# A nanobody against a Streptomyces Mrr domain protein

The nanobody covers a surface where helix meets sheet on a type IV restriction endonuclease Mrr domain-containing protein from Streptomyces. Aromatic side chains lie there beside a polar, partly charged stretch of strands. All structures and all verdicts on binding come from computation, not measurement.

Target: MYASVDDVITALGRGGFDCKVTLRNENKFGSDATCEVQHRQTTVYNKISVLSTSRFSRDEVGDSIATGRRAYGQTFVAAGNWFIWVSPSVYAHDMAAALPGSVVLEPLPLKEK

Starting nanobody: QVQLVESGGGLVQPGRSLRLSCAASGYTLGMDFLAWYRQAPGKQRELVASIFGDERTRYADSVKGRFTISRDNGKNTVYLQMNSLKPEDTAVYYCNVWGLYYWGQGTQVTVSS

The predicted pose of the binder on its target:
């Protein structure tokens, strides 16, 4: 569990990914940041979101991720109260390997009715 | 703190155009999934158009070729250009930042003779 986007960024750094922050947001719902990693001669974007545990349950975090997986067909790296959208998504497993306790969550099919 | 304010709606004749704007404050747009949804009376809110942090766009079949989503990060704003409007486009239009529990207040679009 991480309290902030900086904890996630530090963990990526320990895993060999220097993720340079280009944008930050913080508000009552949590914090997020976009950071960039140079990996395999390409720029890998990480949109990191850390949600407030005082405002969101685990189920609410899961529901938000599920919308991204279903409606937008995206892959995420997630654990606890945080998740990362990795672009290009082919590198999501590489980022997850640097983040102990994380899982890669593949796209979900659209719900039937 | 965080606000999304839609504007640009109105009453127009079929075949005319409108441009909707969604101005964000207290949150800086970056590698976000941004979307326009609409809700007609008695219907569920439906996704109209989305623009990804990597500039990819997606449209509902009912609006393809007529609507264009765009963003201007310098103005922290998302746009929806709506051309060739039809009575079926009548709805309240909302902008949304995915992954966060932020919705605008909505702007009414009415297409009627």
């Amino acid at each position: 569990m991480y309290a902030s986007v900086d904890d996630v960024i530090t963990a990526l750094g320990r895993g060999g990914f220097d993720c340079k922050v280009t944008l930050r947001n913080e508000n009552k719902f949590g914090s997020d940041a976009t950071c960039e990693v140079q990996h395999r001669q390409t720029t890998v974007y990480n949109k990191i979101s850390v949600l407030s545990t005082s405002r969101f349950s685990r189920d609410e975090v899961g529901d938000s991720i599920a919308t991204g997986r279903r409606a937008y067909g995206q892959t995420f790296v997630a654990a606890g109260n945080w998740f990362i959208w990795v672009s290009p998504s082919v590198y999501a497993h590489d980022m997850a390997a640097a983040l102990p306790g994380s899982v890669v969550l593949e796209p979900l099919p659209l719900k039937e009715k | 703190q965080v606000q999304l304010v839609e504007s640009g709606g109105g009453l127009v004749q079929p075949g005319r155009s409108l441009r909707l704007s969604c101005a964000a404050s207290g949150y800086t747009l970056g590698m976000d999934f941004l979307a326009w949804y609409r809700q007609a009376p008695g219907k569920q809110r439906e996704l109209v158009a989305s623009i990804f942090g990597d500039e990819r766009t997606r449209y509902a079949d009912s609006v393809k070729g007529r609507f264009t989503i765009s963003r201007d990060n310098g103005k922290n704003t998302v746009y929806l250009q709506m051309n060739s409007l039809k009575p079926e486009d009548t709805a309240v239009y909302y902008c949304n930042v995915w992954g966060l529990y932020y919705w605008g207040q909505g702007t009414q679009v009415t297409v009627s003779s």

Numbering runs sequentially along each chain, without an antibody scheme. Each trial mutates the current lead, initially the starting nanobody.

## 1. What does M31G do?

Met31, in the binder's CDR1, rests against target Thr34, Tyr45, Lys47 and Trp85.

Result: The variant ranks far lower, and its placement is uncertain. Glycine probably leaves bare a patch that methionine's long, nonpolar side chain covers.

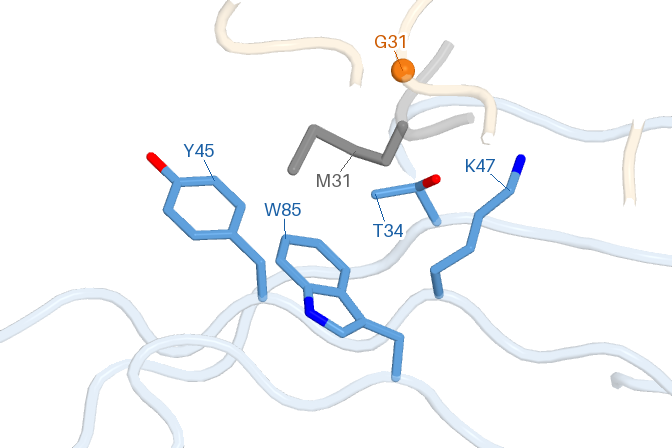
M31G beside target Thr34, Tyr45, Lys47 and Trp85, with the old side chain gray, the new orange and target residues blue. Throughout, dashed lines are the polar contacts of just the one model drawn; a bond that most other predictions lack is treated as absent in the text.

## 2. How does L100R fare?

Binder Leu100, in CDR3, only grazes target Asp32.

Result: It comes out behind in the prediction, with no dependable binding mode. Arginine could in principle pair with aspartate, and the contacts leave the drop unexplained.

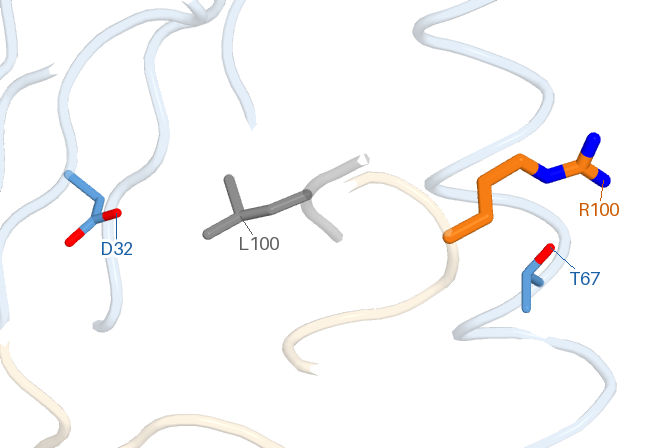
L100R, laid onto the earlier design's pose, near target Asp32 and Thr67.

## 3. What follows from R56I?

The binder's CDR2 residue Arg56 brushes target Gln74 and Trp85.

Result: This design ranks lower and cannot be placed reliably. Such light contacts offer no clear reason.

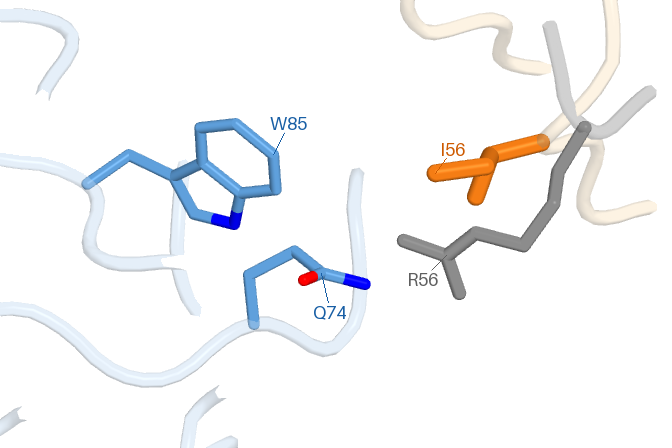
R56I with target Gln74 and Trp85.

## 4. What happens with W98T?

Binder Trp98, in CDR3, hydrogen-bonds to the backbone of target Ser64 and lies against Ser64, Thr67, Gly68, Tyr72, Phe76 and Phe83.

Result: Threonine comes out behind in the prediction, its pose unresolved. It is probably too small for this aromatic-lined hollow.

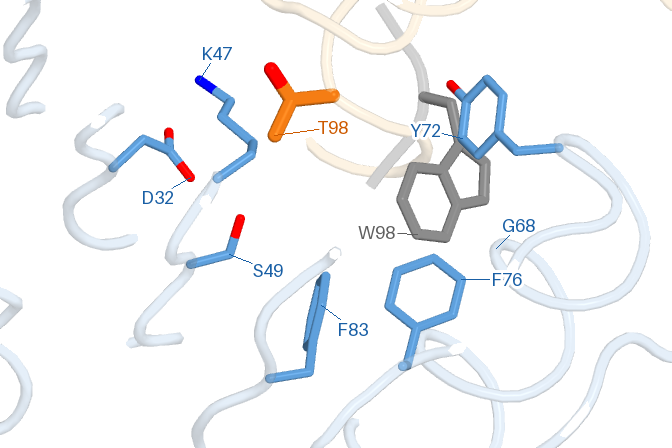
W98T among target residues including Gly68, Tyr72, Phe76 and Phe83.

## 5. How do D32E and F52G fare together?

Binder Asp32 forms a salt bridge with target Lys47, while binder Phe52, in CDR2, leans on target Tyr72.

Result: The pair ranks lower, without a trustworthy pose. Glutamate's extra length may disturb the bridge, or glycine may leave a gap; the effects cannot be separated.

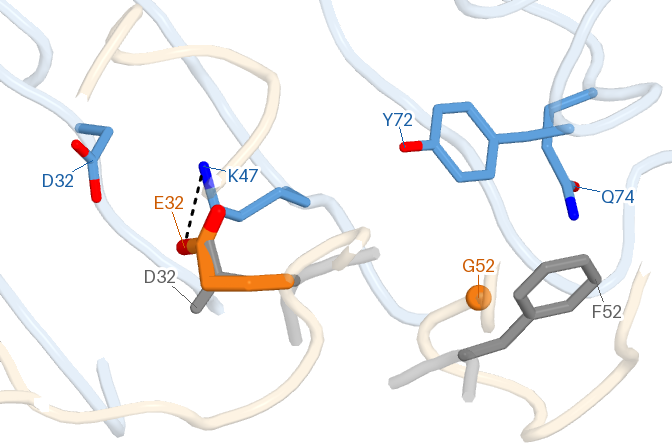
D32E and F52G with target Asp32, Lys47, Tyr72 and Gln74.

## 6. What do Y27R and F52T do?

Binder Tyr27, in CDR1, touches target Asn25 and Asp32 and hydrogen-bonds to target Asp32 and Lys47. Binder Phe52 meets target Tyr72.

Result: The variant ranks far higher and becomes the current lead. Arg27 keeps the Asn25 contact and forms a salt bridge with target Asp32, though near the like-charged Lys47. Thr52 touches target Tyr72 and Gln74. Binder Leu47 and Arg58 also reach target Leu110 and the Leu108 backbone, respectively. Charge pairing and a less bulky fit may both help, but neither mutation is tested alone.

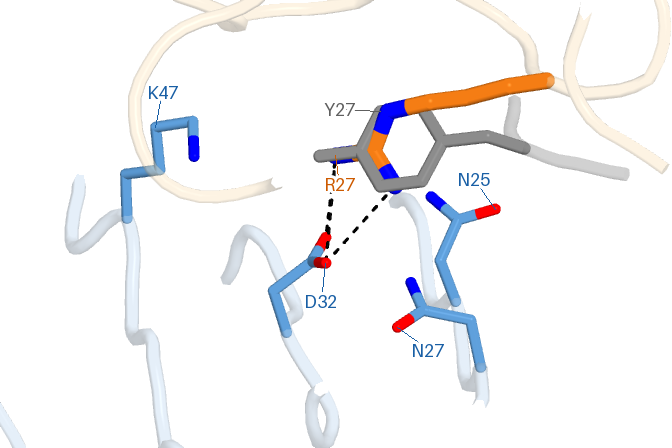
Y27R with target Asn25, Asn27, Asp32 and Lys47.

## 7. Where do T52F and W98F lead?

Binder Thr52 lies against target Tyr72 and Gln74. Binder Trp98 occupies the hollow, bonded to the target's Ser64 backbone.

Result: This combination comes out far behind in the prediction. Phe98 touches the same residues but cannot donate that hydrogen bond, and Phe52 sits against target Trp85 instead of Tyr72 and Gln74. Either change could be responsible.

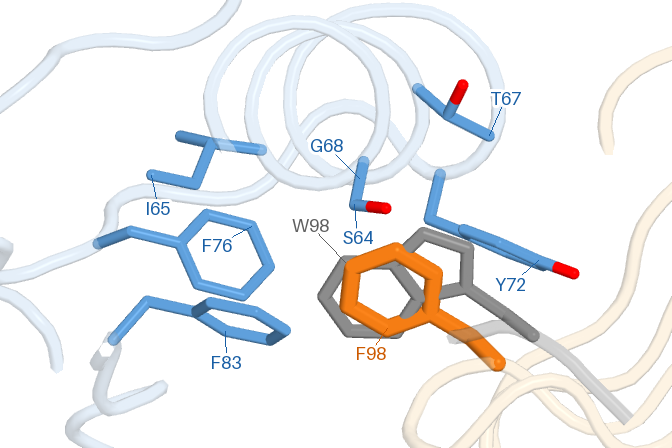
W98F with target Ser64, Gly68, Tyr72, Phe76 and Phe83.

## 8. What comes of S50V and Y59V?

In the binder's CDR2, Ser50 hydrogen-bonds to the target's Ala71 backbone and touches Tyr72, while Tyr59 skims target Leu110.

Result: The ranking is about level, so the current lead stays. Val50 lies against Ala71 and Tyr72, and Val59 has no consistent partner. Nonpolar contact may offset the lost hydrogen bond.

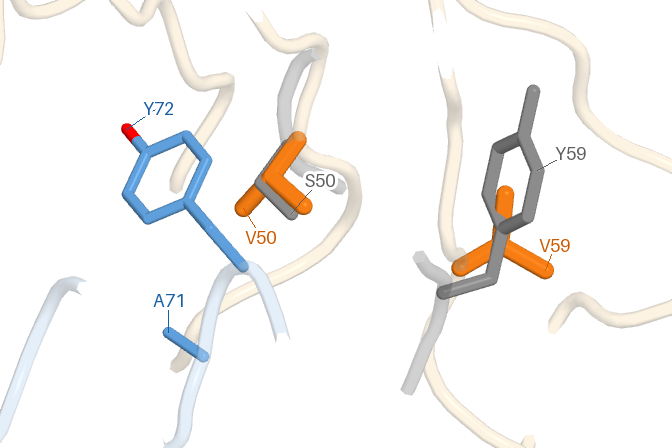
S50V and Y59V with target Ala71 and Tyr72.

## 9. How do W98N and Y102T perform?

Binder Trp98 sits between the target's helix and its Phe76 and Phe83. Binder Tyr102, also in CDR3, touches target Phe29.

Result: Together they rank far lower. Thr102 still meets Phe29, but Asn98 gives up the hollow and hydrogen-bonds to target Lys47. Lost aromatic packing is the likely cause, consistent with W98T, though Y102T may contribute.

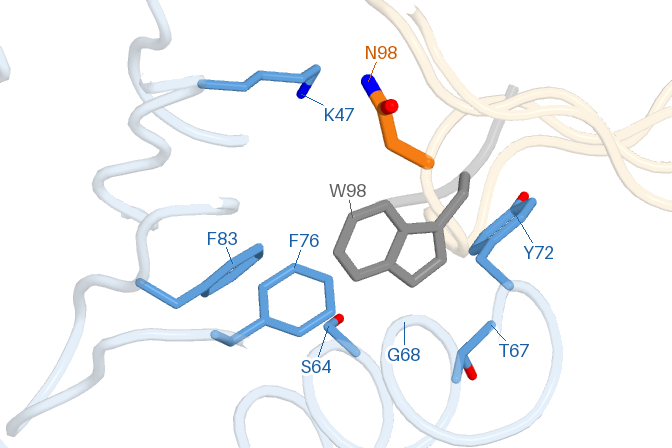
W98N with target Lys47, Ser64, Tyr72, Phe76 and Phe83.

## 10. What does G99L change?

Binder Gly99, in CDR3, makes only faint contact with target Leu51 and Ser64.

Result: Leucine comes out ahead in the prediction, giving a new current lead. It settles against target Ser64, Tyr72 and Phe83, plausibly filling nonpolar space that glycine leaves open. Binder Trp98 trades its Ser64 hydrogen bond for one to target Ser49, and binder Leu100 reaches target Asp63 and Thr67.

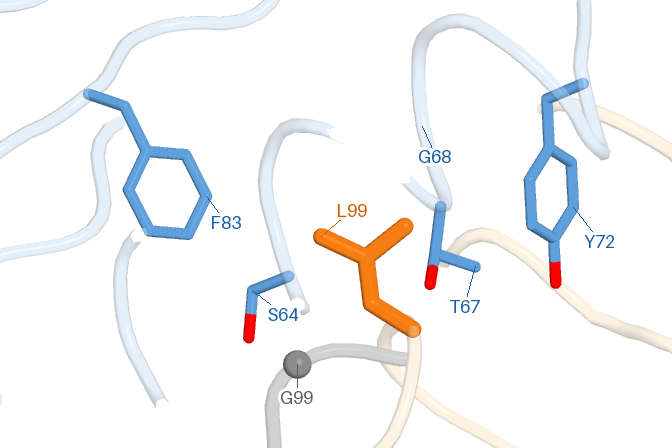
G99L with target Ser64, Thr67, Gly68, Tyr72 and Phe83.

## 11. What does R56I do in this background?

Binder Arg56 now just brushes target Gln74.

Result: The variant ranks about the same and is not kept. Ile56 is equally peripheral, suggesting that the drop in trial 3 depends on the surrounding design.

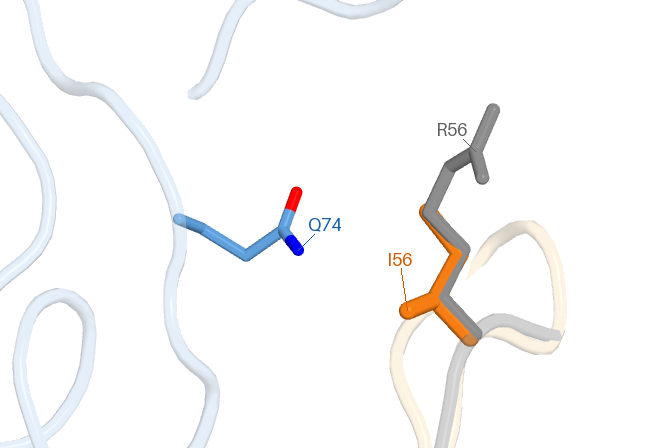
R56I beside target Gln74.

## 12. What is the effect of L34V?

The backbone of binder Leu34, in CDR1, hydrogen-bonds to target Tyr72.

Result: The prediction is essentially even, and leucine stays. Val34 only grazes Tyr72, but the backbone of binder Ala35 takes up the bond, perhaps compensating.

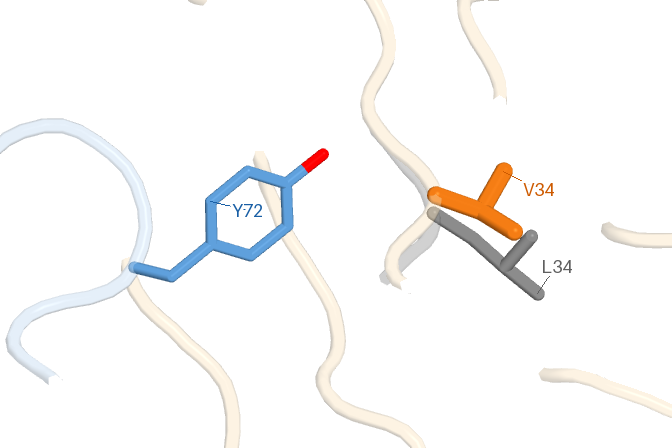
L34V beside target Tyr72.

## 13. What happens with D32W and Y101F?

Binder Asp32 rests on and pairs with target Lys47, close to the target's like-charged Asp32. Binder Tyr101, in CDR3, touches target Phe29, Leu51 and Ser64, hydrogen-bonding to the last.

Result: The design falls far behind in the prediction. Trp32 makes only glancing contact with target Asn25 and Lys47, while Phe101 meets target Phe29 and Phe56. Losing the salt bridge, the hydroxyl's bond or both probably accounts for the fall.

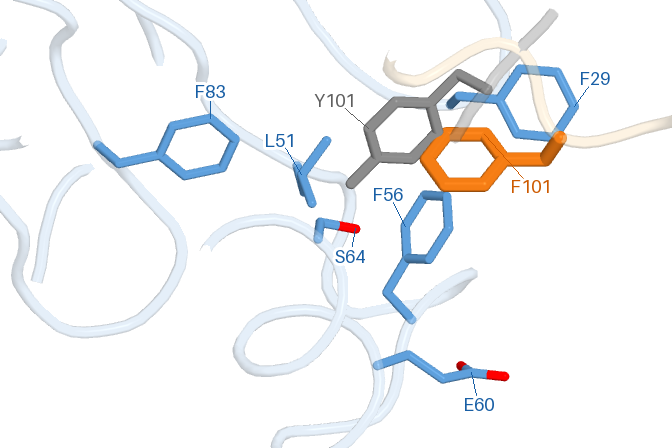
Y101F with target Phe29, Leu51, Phe56 and Ser64.

## 14. How does G30R fare?

Binder Gly30, in CDR1, lightly touches target Leu23.

Result: The variant ranks higher and takes over as the current lead. Arg30 merely skims target Thr22 and Leu23, which does not explain the gain. The effect may be indirect, since binder Trp98 regains its bond to the target's Ser64 backbone and its contact with Thr67.

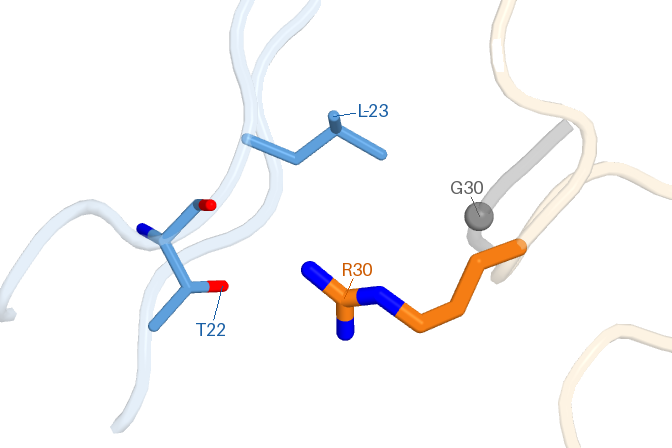
G30R near target Thr22 and Leu23.

## 15. What does L34V do in this background?

Binder Leu34 now only grazes target Tyr72.

Result: Here valine ranks lower and is dropped. Its own contact is similarly faint, and binder Ala35 again bonds to Tyr72, but binder Trp98 loses its hold on target Ser64. Valine may shift the loops unfavorably in this design, unlike in trial 12.

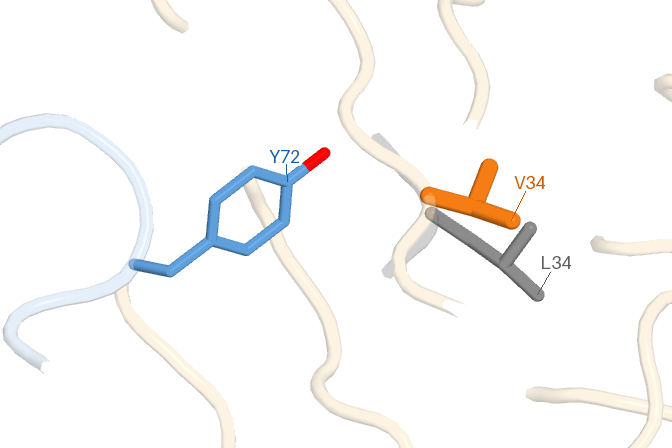
L34V with target Tyr72.

## 16. What comes of R56T?

Binder Arg56 remains in marginal contact with target Gln74.

Result: The ranking hardly moves, and arginine stays. Thr56 also just brushes Gln74, so this side chain seems to contribute little here.

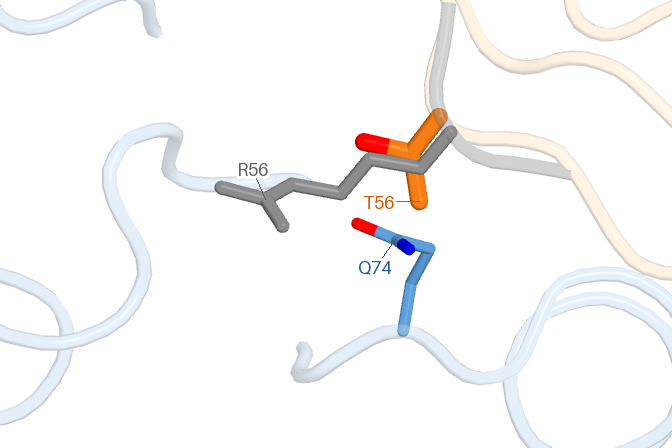
R56T beside target Gln74.

## What does this target want from a binder?

The best design carries Y27R, G30R, F52T and G99L. It ranks far higher than the start, with a confidently predicted interface.

Final nanobody: QVQLVESGGGLVQPGRSLRLSCAASGRTLRMDFLAWYRQAPGKQRELVASITGDERTRYADSVKGRFTISRDNGKNTVYLQMNSLKPEDTAVYYCNVWLLYYWGQGTQVTVSS

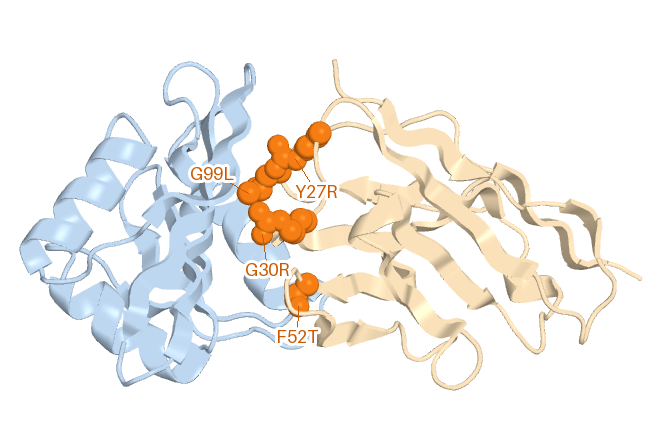
The whole final complex, target pale blue and binder pale orange, with side chains that differ from the start as orange spheres.

The predictions favor filling the target's aromatic hollow with a large ring, binder Trp98, beside a nonpolar Leu99 on target Phe83. Binder Met31 supplies a long nonpolar side chain over target Tyr45 and Trp85, while binder Phe33, Ser50 and Thr52 gather around target Tyr72.

On the polar strands, they favor complementary charges: binder Arg27 against target Asp32, and binder Asp32 against target Lys47. Binder Tyr101 offers both a ring for target Phe29 and Phe56 and a hydroxyl for Ser64. Support for positions 27, 32, 52 and 101 comes from paired mutations only. Binder Arg30 is preferred to glycine for unclear reasons, and position 56 appears tolerant in the later designs.

The predictions argue against shrinking binder Met31 or Trp98 and against arginine at position 100. Replacing binder Asp32 or shortening Leu34 also looks risky.